Mutations in a minibinder against a Clostridioides difficile DUF3037 protein

The binder covers one face of a glutamate-rich helix on its target, a DUF3037 domain-containing protein from Clostridioides difficile. Nonpolar side chains run along this face, with an acidic loop on one side and a loop carrying aromatic residues on the other.

The target sequence is MINVQYSIFCYYPSVESKDSIALGILFYDKTNNICEFKTIKKLQKLKSFNDELDIDIVKLQLEAIKEEIQESVLRGNFDIKDYTKFYINELKFTEVVCMEINEEFQDFIDSCTKQYMPVIFD

The starting design, a 73-residue minibinder, is MALEYIFPRRFAERAERIVRRSGKPLTDPEAVPNSEGDAYYRDGNVIVLRLDGKGFVFRPRDEETFLLERAEQ

Structure prediction before any mutation:
């Protein structure tokens, strides 16, 4: 059994929007100290929901998150709850889900990615 | 409508590191958006980047955040 934590990085187009758009999912295997950030691949699709959204800013933010996560995990002091509590405009992480799993970490990631971001598979 | 983005300083600094890998340091912040390739400028608290043909200006907002603006043209 391994302890896993995850949080979804979402775009909320407006305060009145019923929809949120998953841009990525941050996964952390706490038992083995392995972190993965799976992101949407086709950012241009976001323009169909809001043509005022600056895709280049979103891309820059996703890449910055990937870089910082890799560095923090390598240093051994990564805390997903601290990391995900930052709030940036219409982009925010969901509350962290903590659970134990009996499967391989990559199988869990694939299942969650299909569930929350069904358009985005490698 | 021009929306201002609030950006954590740590993320702006990561974006600068991405550009520093192959971009030029410049001494004039107004030259950065017009550079022919990736470029960066930093003067204490202001960060100006050109990455993949797009310009970004991070200006101080408070101790933990920048305001991000586009710097096109």
């Amino acid at each position: 059994m391994i302890n896993v934590q995850y949080s979804i990085f979402c775009y909320y187009p407006s305060v009145e929007s019923k929809d949120s758009i998953a841009l990525g999912i941050l996964f952390y295997d706490k038992t083995n100290n392995i972190c993965e950030f799976k992101t949407i691949k086709k950012l241009q699709k976001l323009k169909s929901f809001n043509d005022e959204l600056d895709i280049d800013i979103v891309k820059l933010q996703l890449e910055a998150i990937k870089e910082e996560i890799q560095e923090s995990v390598l240093r051994g002091n990564f805390d997903i709850k601290d990391y995900t509590k930052f709030y940036i405009n219409e982009l925010k992480f969901t509350e962290v889900v903590c659970m134990e799993i009996n499967e391989e970490f990559q199988d869990f990631i694939d299942s969650c990615t299909k569930q929350y971001m069904p358009v985005i598979f490698d | 409508m021009a929306l201002e983005y609030i950006f954590p300083r740590r993320f702006a600094e990561r974006a600068e590191r991405i550009v520093r890998r192959s971009g030029k340091p410049l001494t004039d912040p107004e030259a950065v958006p017009n550079s022919e390739g990736d470029a960066y400028y930093r003067d204490g608290n202001v960060i100006v980047l050109r990455l993949d043909g797009k310009g970004f200006v991070f200006r101080p907002r408070d101790e933990e955040t920048f305001l991000l603006e586009r710097a096109e043209q």

All structures and outcomes described here are predictions from a structural model, plausible but untested by experiment. Each design is made from the running best and compared with it.

Our model estimates that Phe7His diminishes binding. Phe7, in the binder's first strand, rests against target Gln61, and with histidine there the binder cannot be placed reliably on the target. The smaller, more polar ring may be a poor substitute beside the largely nonpolar helix face. Phe7 is kept.

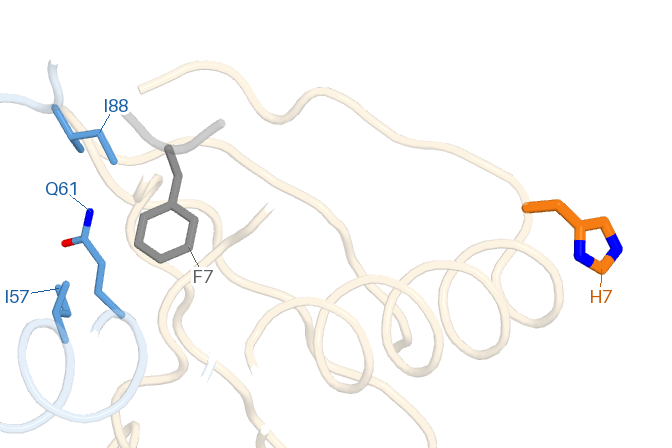
Phe7His is shown near target Ile57, Gln61 and Ile88, with the variant laid onto the earlier pose, the old side chain gray, the new one orange and target residues blue. Only one of the repeated predictions is pictured each time, with dashes for its possible hydrogen bonds; some don't hold up in repeat predictions, and the text doesn't count them.

The predicted binding call for Pro60Leu is a loss. Pro60 sits in the binder's fourth strand and makes no lasting contact with the target, yet the leucine variant has no dependable docked position. Contacts do not explain this, although proline restricts the backbone and may help shape the binder. The starting design remains the running best.

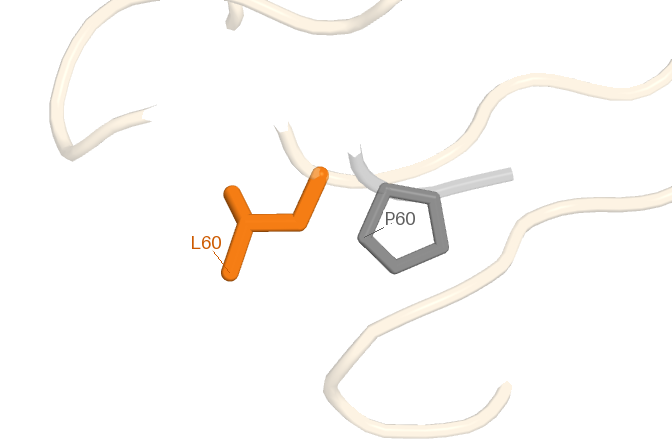
Pro60Leu is shown with no target residue close enough to be drawn.

Relative to the running best, Leu3Lys is predicted to bind better. Neither side chain at this binder loop position touches the target consistently, so no direct contact accounts for the gain. One possibility is that a positive charge suits the acidic surface from a distance. Lys3 is carried forward.

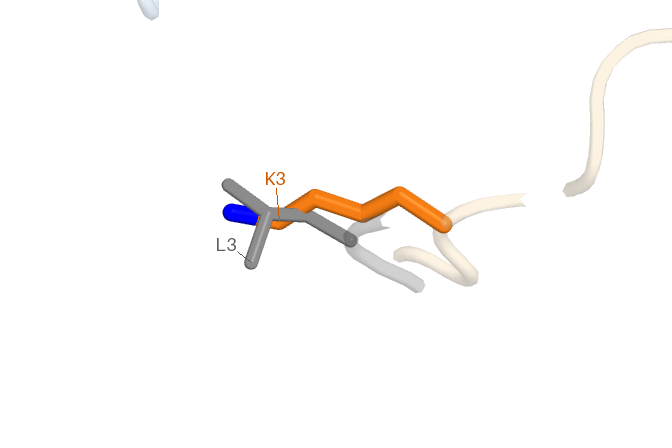
Leu3Lys is shown with the old binder laid onto the new pose and no target residue near enough to draw.

For Phe7Asn, predicted binding goes down sharply. The ring that lay against target Gln61 is gone, and the model again finds no convincing arrangement of the complex. Both polar replacements lose, and the smaller, nonaromatic one loses more, which suggests that binder position 7 needs nonpolar bulk. Phe7 stays.

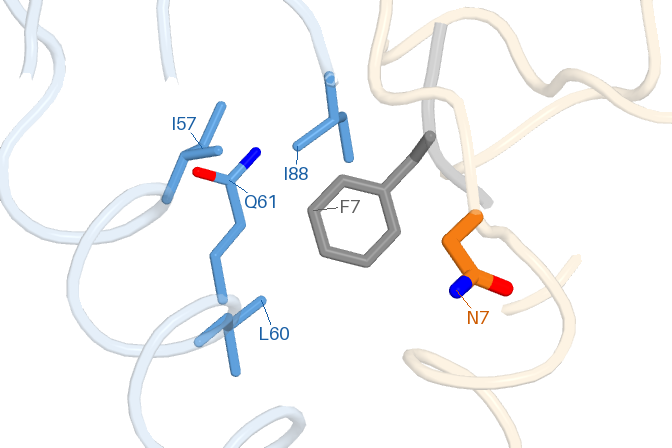
Phe7Asn is shown near target Ile57, Leu60, Gln61 and Ile88, with the variant laid onto the earlier pose.

Our model estimates that Arg14Ala boosts binding greatly. Arg14, in the binder's first helix, lies against target Ala64, Glu67 and Glu68 and forms a salt bridge with Glu71. Alanine keeps the first three neighbors without the bridge. Binder Arg17 takes over from Arg10 in pairing with target Glu68, and binder Phe58 now reaches target Leu60. A methyl group may let the two helices fit together more easily than a long, charged chain does. Ala14 joins the running best.

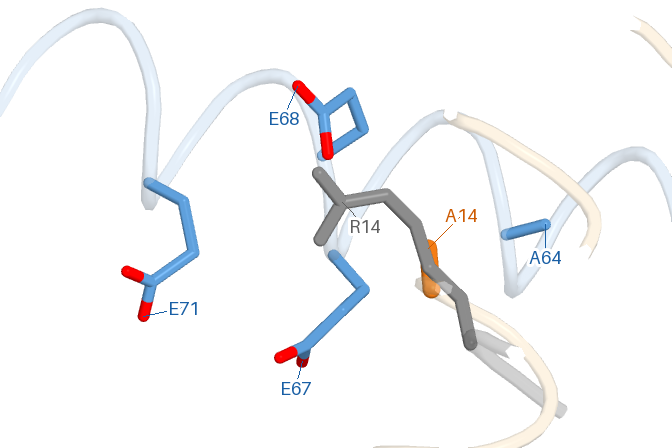
Arg14Ala is shown with target Ala64, Glu67, Glu68 and Glu71.

The computed binding call for Phe11Asn is a gain. Phe11, on the same binder helix, sits among target Ala64, Ile65, Glu68, Tyr83 and Phe86. Asparagine instead hydrogen-bonds to target Gln61 and Tyr87 while touching Ala64 and Tyr87. Binder Tyr5 gains contact with target Leu91, binder Phe7 meets target Ile57, and binder Pro8 shifts from target Ile88 to Tyr87. The site appears to reward a side chain that can pair with its polar groups. Asn11 is adopted.

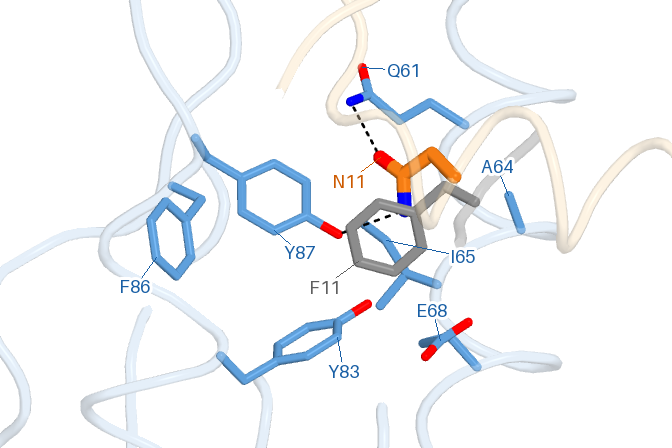
Phe11Asn is shown with target Gln61, Ala64, Ile65, Glu68, Tyr83, Phe86 and Tyr87.

Relative to the running best, the design with Gly55Ala and Leu68Val is expected to bind better. Binder position 55, in the fourth strand, has no stable target contact before or after, and valine in the fifth strand meets target Ile57 as leucine did. Elsewhere, binder Lys3 gains a hydrogen bond to target Tyr11 and a contact with Glu52, and binder Asn11 bonds to target Tyr83. Alanine is less flexible than glycine and valine favors strands, so the sheet may be steadier, but neither mutation can be credited alone. Both are carried forward.

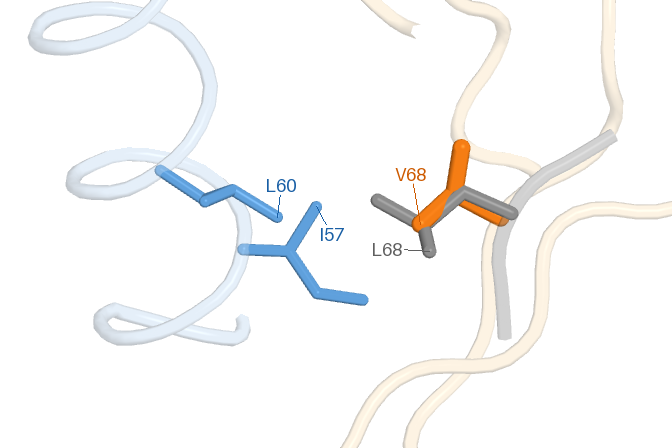
Leu68Val is shown with target Ile57 and Leu60.

With Asn11His, predicted binding stays put. In the running best, binder Asn11 hydrogen-bonds to target Gln61, Glu68, Tyr83 and Tyr87. Histidine keeps the bonds to Gln61 and Tyr83 and sets its ring against target Ala64, Ile65 and Phe86, while the start of the binder chain gains some contacts and loses others. The added packing may offset the lost hydrogen bonds. Asn11 is retained.

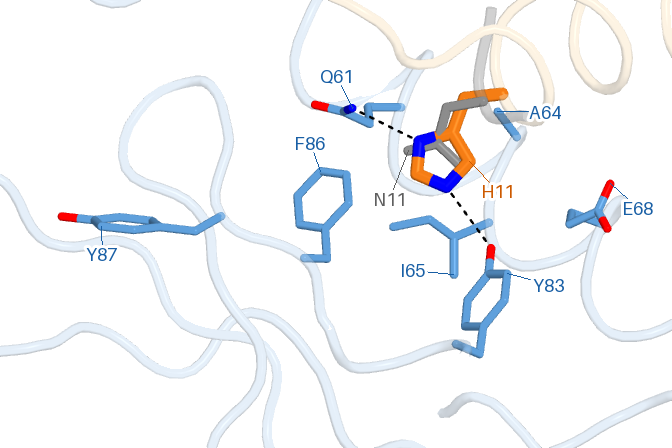
Asn11His is shown with target Gln61, Ala64, Ile65, Glu68, Tyr83, Phe86 and Tyr87.

Our model estimates that Arg17Glu leaves binding about the same. Arg17, in the binder's first helix, forms a salt bridge with target Glu67, which glutamate only grazes. Binder Asn11 also loses its bond to target Tyr83. Reversing a charge beside an acidic helix could be costly, so the tolerance suggests that this bridge contributes little here. Arg17 stays in place.

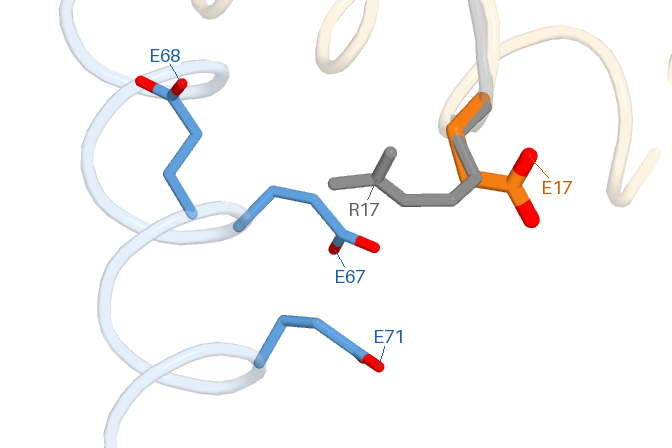
Arg17Glu is shown with target Glu67, Glu68 and Glu71.

The modelled binding call for Asn11Phe is a loss. The restored ring returns to target Ala64, Ile65, Glu68, Tyr83 and Phe86, but it cannot make asparagine's side-chain hydrogen bonds. Binder Lys3, Tyr5 and Ile6 also lose contacts. This agrees with the earlier exchange in the opposite direction and supports a role for hydrogen bonding at this position. The running best keeps Asn11.

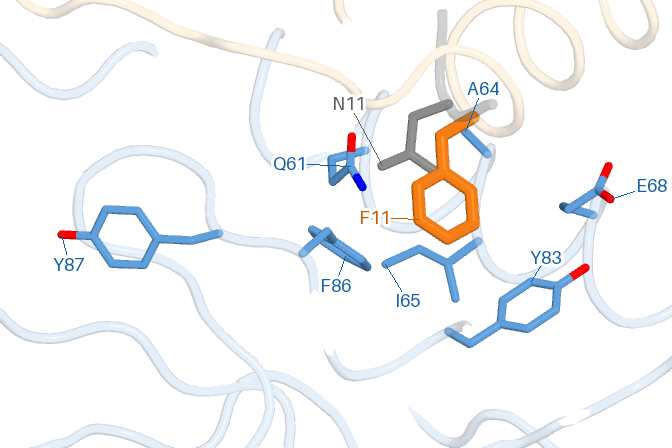
Asn11Phe is shown with target Gln61, Ala64, Ile65, Glu68, Tyr83, Phe86 and Tyr87.

Relative to the running best, Tyr5Gly is predicted to bind about equally well. Tyr5, in the binder's first strand, lies across target Leu53, Asp54, Ile57 and Leu91 and hydrogen-bonds to the backbone of Asp54. Glycine merely brushes Ile57. Binder Lys3 and Ile6 lose contacts too, while binder Arg10 gains one with target Phe86. The contacts do not explain why removing so much costs so little. Tyr5 is kept.

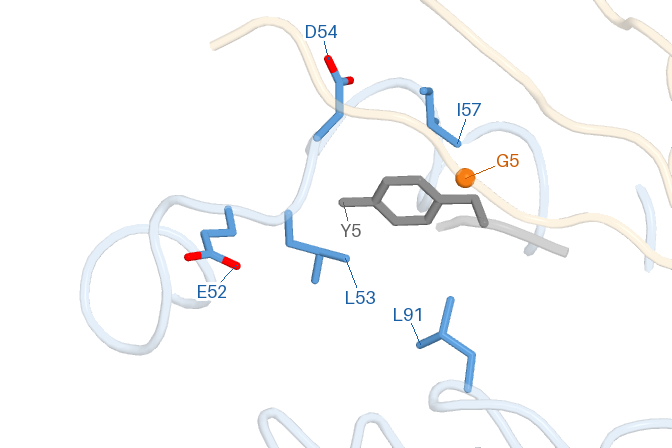
Tyr5Gly is shown with target Glu52, Leu53, Asp54, Ile57 and Leu91.

For Lys3Arg, computed binding holds roughly level. Binder Lys3 by now forms a salt bridge with target Glu90, bonds to target Tyr11 and touches Glu52. Arginine preserves the bridge and trades the other contacts for one with target Leu53, while binder Tyr5 loses target Leu91. The shared positive charge seems to matter more than the shape of the side chain. Lys3 remains.

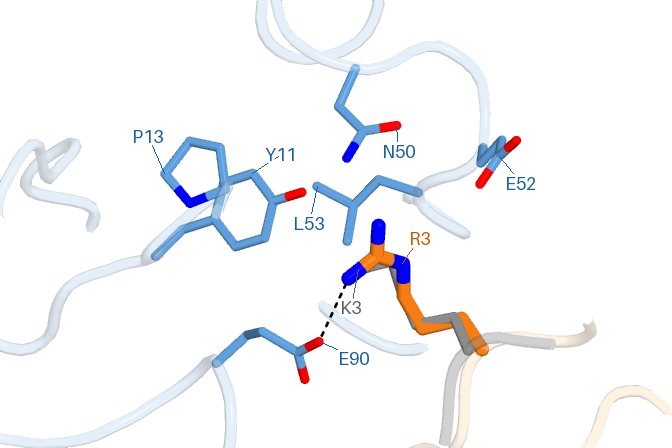
Lys3Arg is shown with target Tyr11, Pro13, Asn50, Glu52, Leu53 and Glu90.

Our model estimates that Asn11Tyr makes little difference to binding. The binder gives up asparagine's hydrogen bonds, and the new ring lies against target Ala64, Ile65 and Glu68, much as phenylalanine does. Tyrosine, however, also hydrogen-bonds to the backbone of target Tyr83. Among other shifts, binder Arg10 gains a salt bridge with target Asp82. Tyrosine differs from phenylalanine only by a hydroxyl, so its better showing points to hydrogen bonding rather than size. Asn11 is retained.

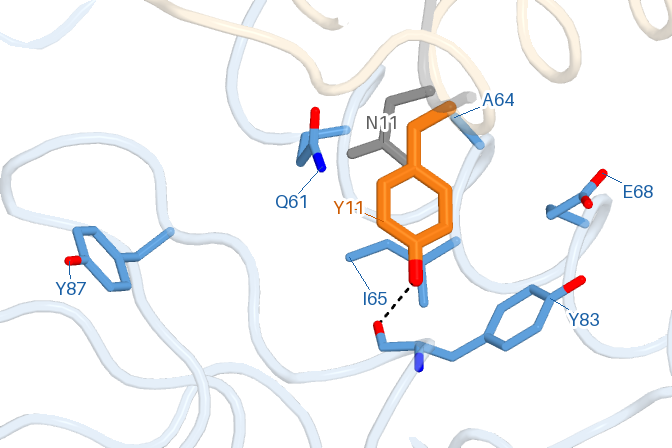
Asn11Tyr is shown with target Gln61, Ala64, Ile65, Glu68, Tyr83 and Tyr87.

The predicted binding call for Met1Arg together with Glu69Arg is a gain. At the binder's amino terminus, methionine grazes target Glu52 and arginine has no settled partner. Position 69, in the binder's fifth strand, only skims target Ile57 with either residue. Other contacts shift: binder Arg10 gains a hydrogen bond to target Ser72, while binder Asn11 loses its bond to target Tyr83. The pair makes the binder more positive, which may suit the acidic target, although the separate effects are unknown. Both mutations are carried forward.

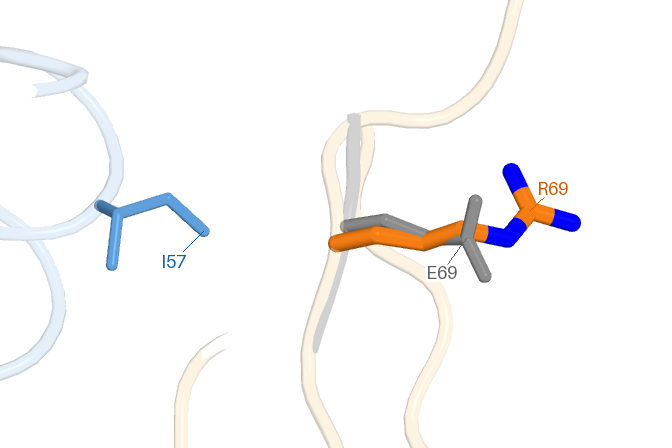
Glu69Arg is shown with target Ile57.

Relative to the running best, Arg70Met is expected to bind about the same. Arg70, in the binder's fifth strand, lies along target Asp54, Asp56 and Ile57 and forms salt bridges with both aspartates. Methionine covers the same residues without a charge. The long side chain may therefore supply most of the benefit, since salt bridges must repay the cost of shedding water. Arg70 stays.

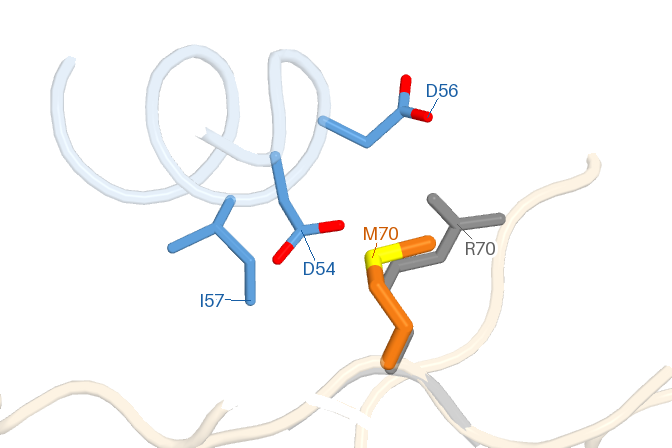
Arg70Met is shown with target Asp54, Asp56 and Ile57.

With Phe56Thr, predicted binding falls steeply. Phe56, in the binder's fourth strand, covers target Asp56, Ile57 and Leu60, whereas threonine scarcely reaches Ile57. The interface rearranges, with binder Ile18 and Val19 meeting target Leu60 and binder Phe7 leaving it. A short, polar side chain probably cannot shield this nonpolar patch as the ring does. Phe56 is kept.

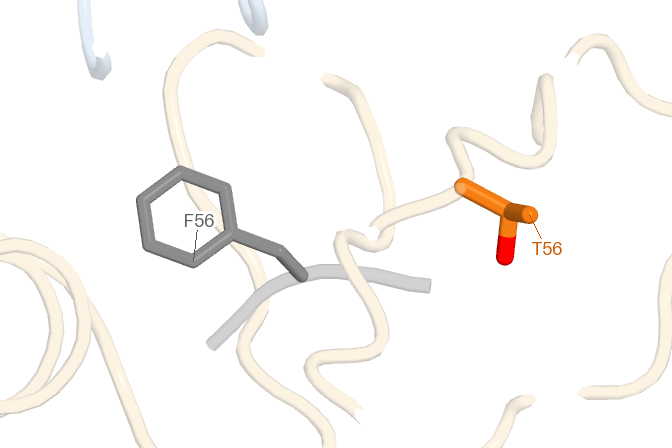
Phe56Thr is shown with the old binder laid onto the new pose and no target residue near enough to draw.

Our model estimates that Asn11Phe combined with Arg17Glu diminishes binding greatly. Binder position 11 exchanges its hydrogen bonds to target Gln61, Glu68 and Tyr87 for ring contacts with Ile65 and Glu68. Binder position 17 loses its salt bridges to target Glu67 and Glu71. Singly, on an earlier running best, the first mutation gives a plain loss and the second little change. The bridges may matter more once the hydrogen bonds are gone, though the changed background could also contribute. Neither mutation is adopted.

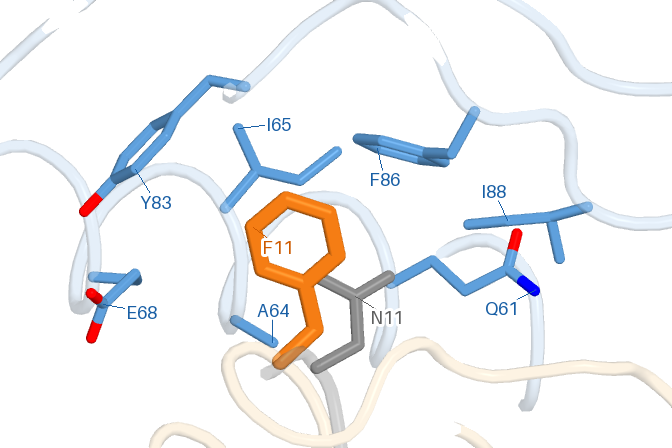
Asn11Phe is shown with target Gln61, Ala64, Ile65, Glu68, Tyr83, Phe86 and Ile88.

The best design overall carries Met1Arg, Leu3Lys, Phe11Asn, Arg14Ala, Gly55Ala, Leu68Val and Glu69Arg. It is predicted to bind far better than the starting design, and its interface is modelled with confidence.

Its sequence is RAKEYIFPRRNAEAAERIVRRSGKPLTDPEAVPNSEGDAYYRDGNVIVLRLDGKAFVFRPRDEETFLVRRAEQ

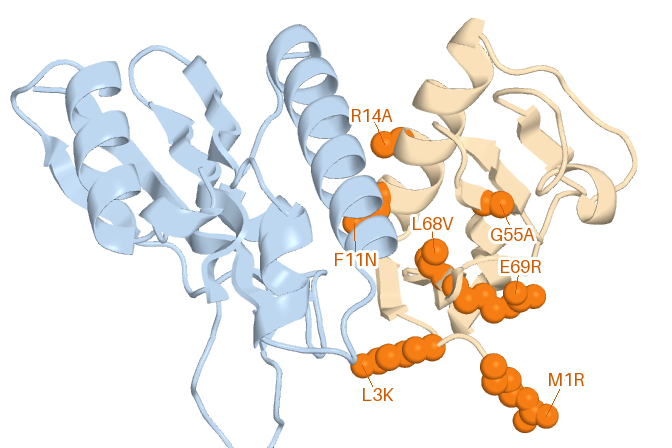
The whole final complex is shown with the target pale blue, the binder pale orange and the side chains that differ from the start as orange spheres.

The predictions favor a binder that covers target Ile57 and Leu60 with large nonpolar side chains, chiefly its own Phe7 and Phe56, with Phe58 alongside. On the binder helix, they favor a small residue such as alanine at position 14, facing target Ala64, Glu67 and Glu68. Binder position 11 does best with a side chain able to hydrogen-bond, and asparagine, histidine and tyrosine serve about equally.

Positive charge around this core also appears to suit the target, with lysine or arginine at binder position 3 near target Glu90, and arginines at binder positions 1 and 69, tested only as a pair. Individual contacts can matter less than they appear to, since binder Tyr5, Arg17 and Arg70 each tolerate the single replacement tried. In the binder, the predictions argue against smaller polar residues at positions 7 and 56, arginine at 14, leucine in place of Pro60, and phenylalanine at 11, especially alongside glutamate at 17.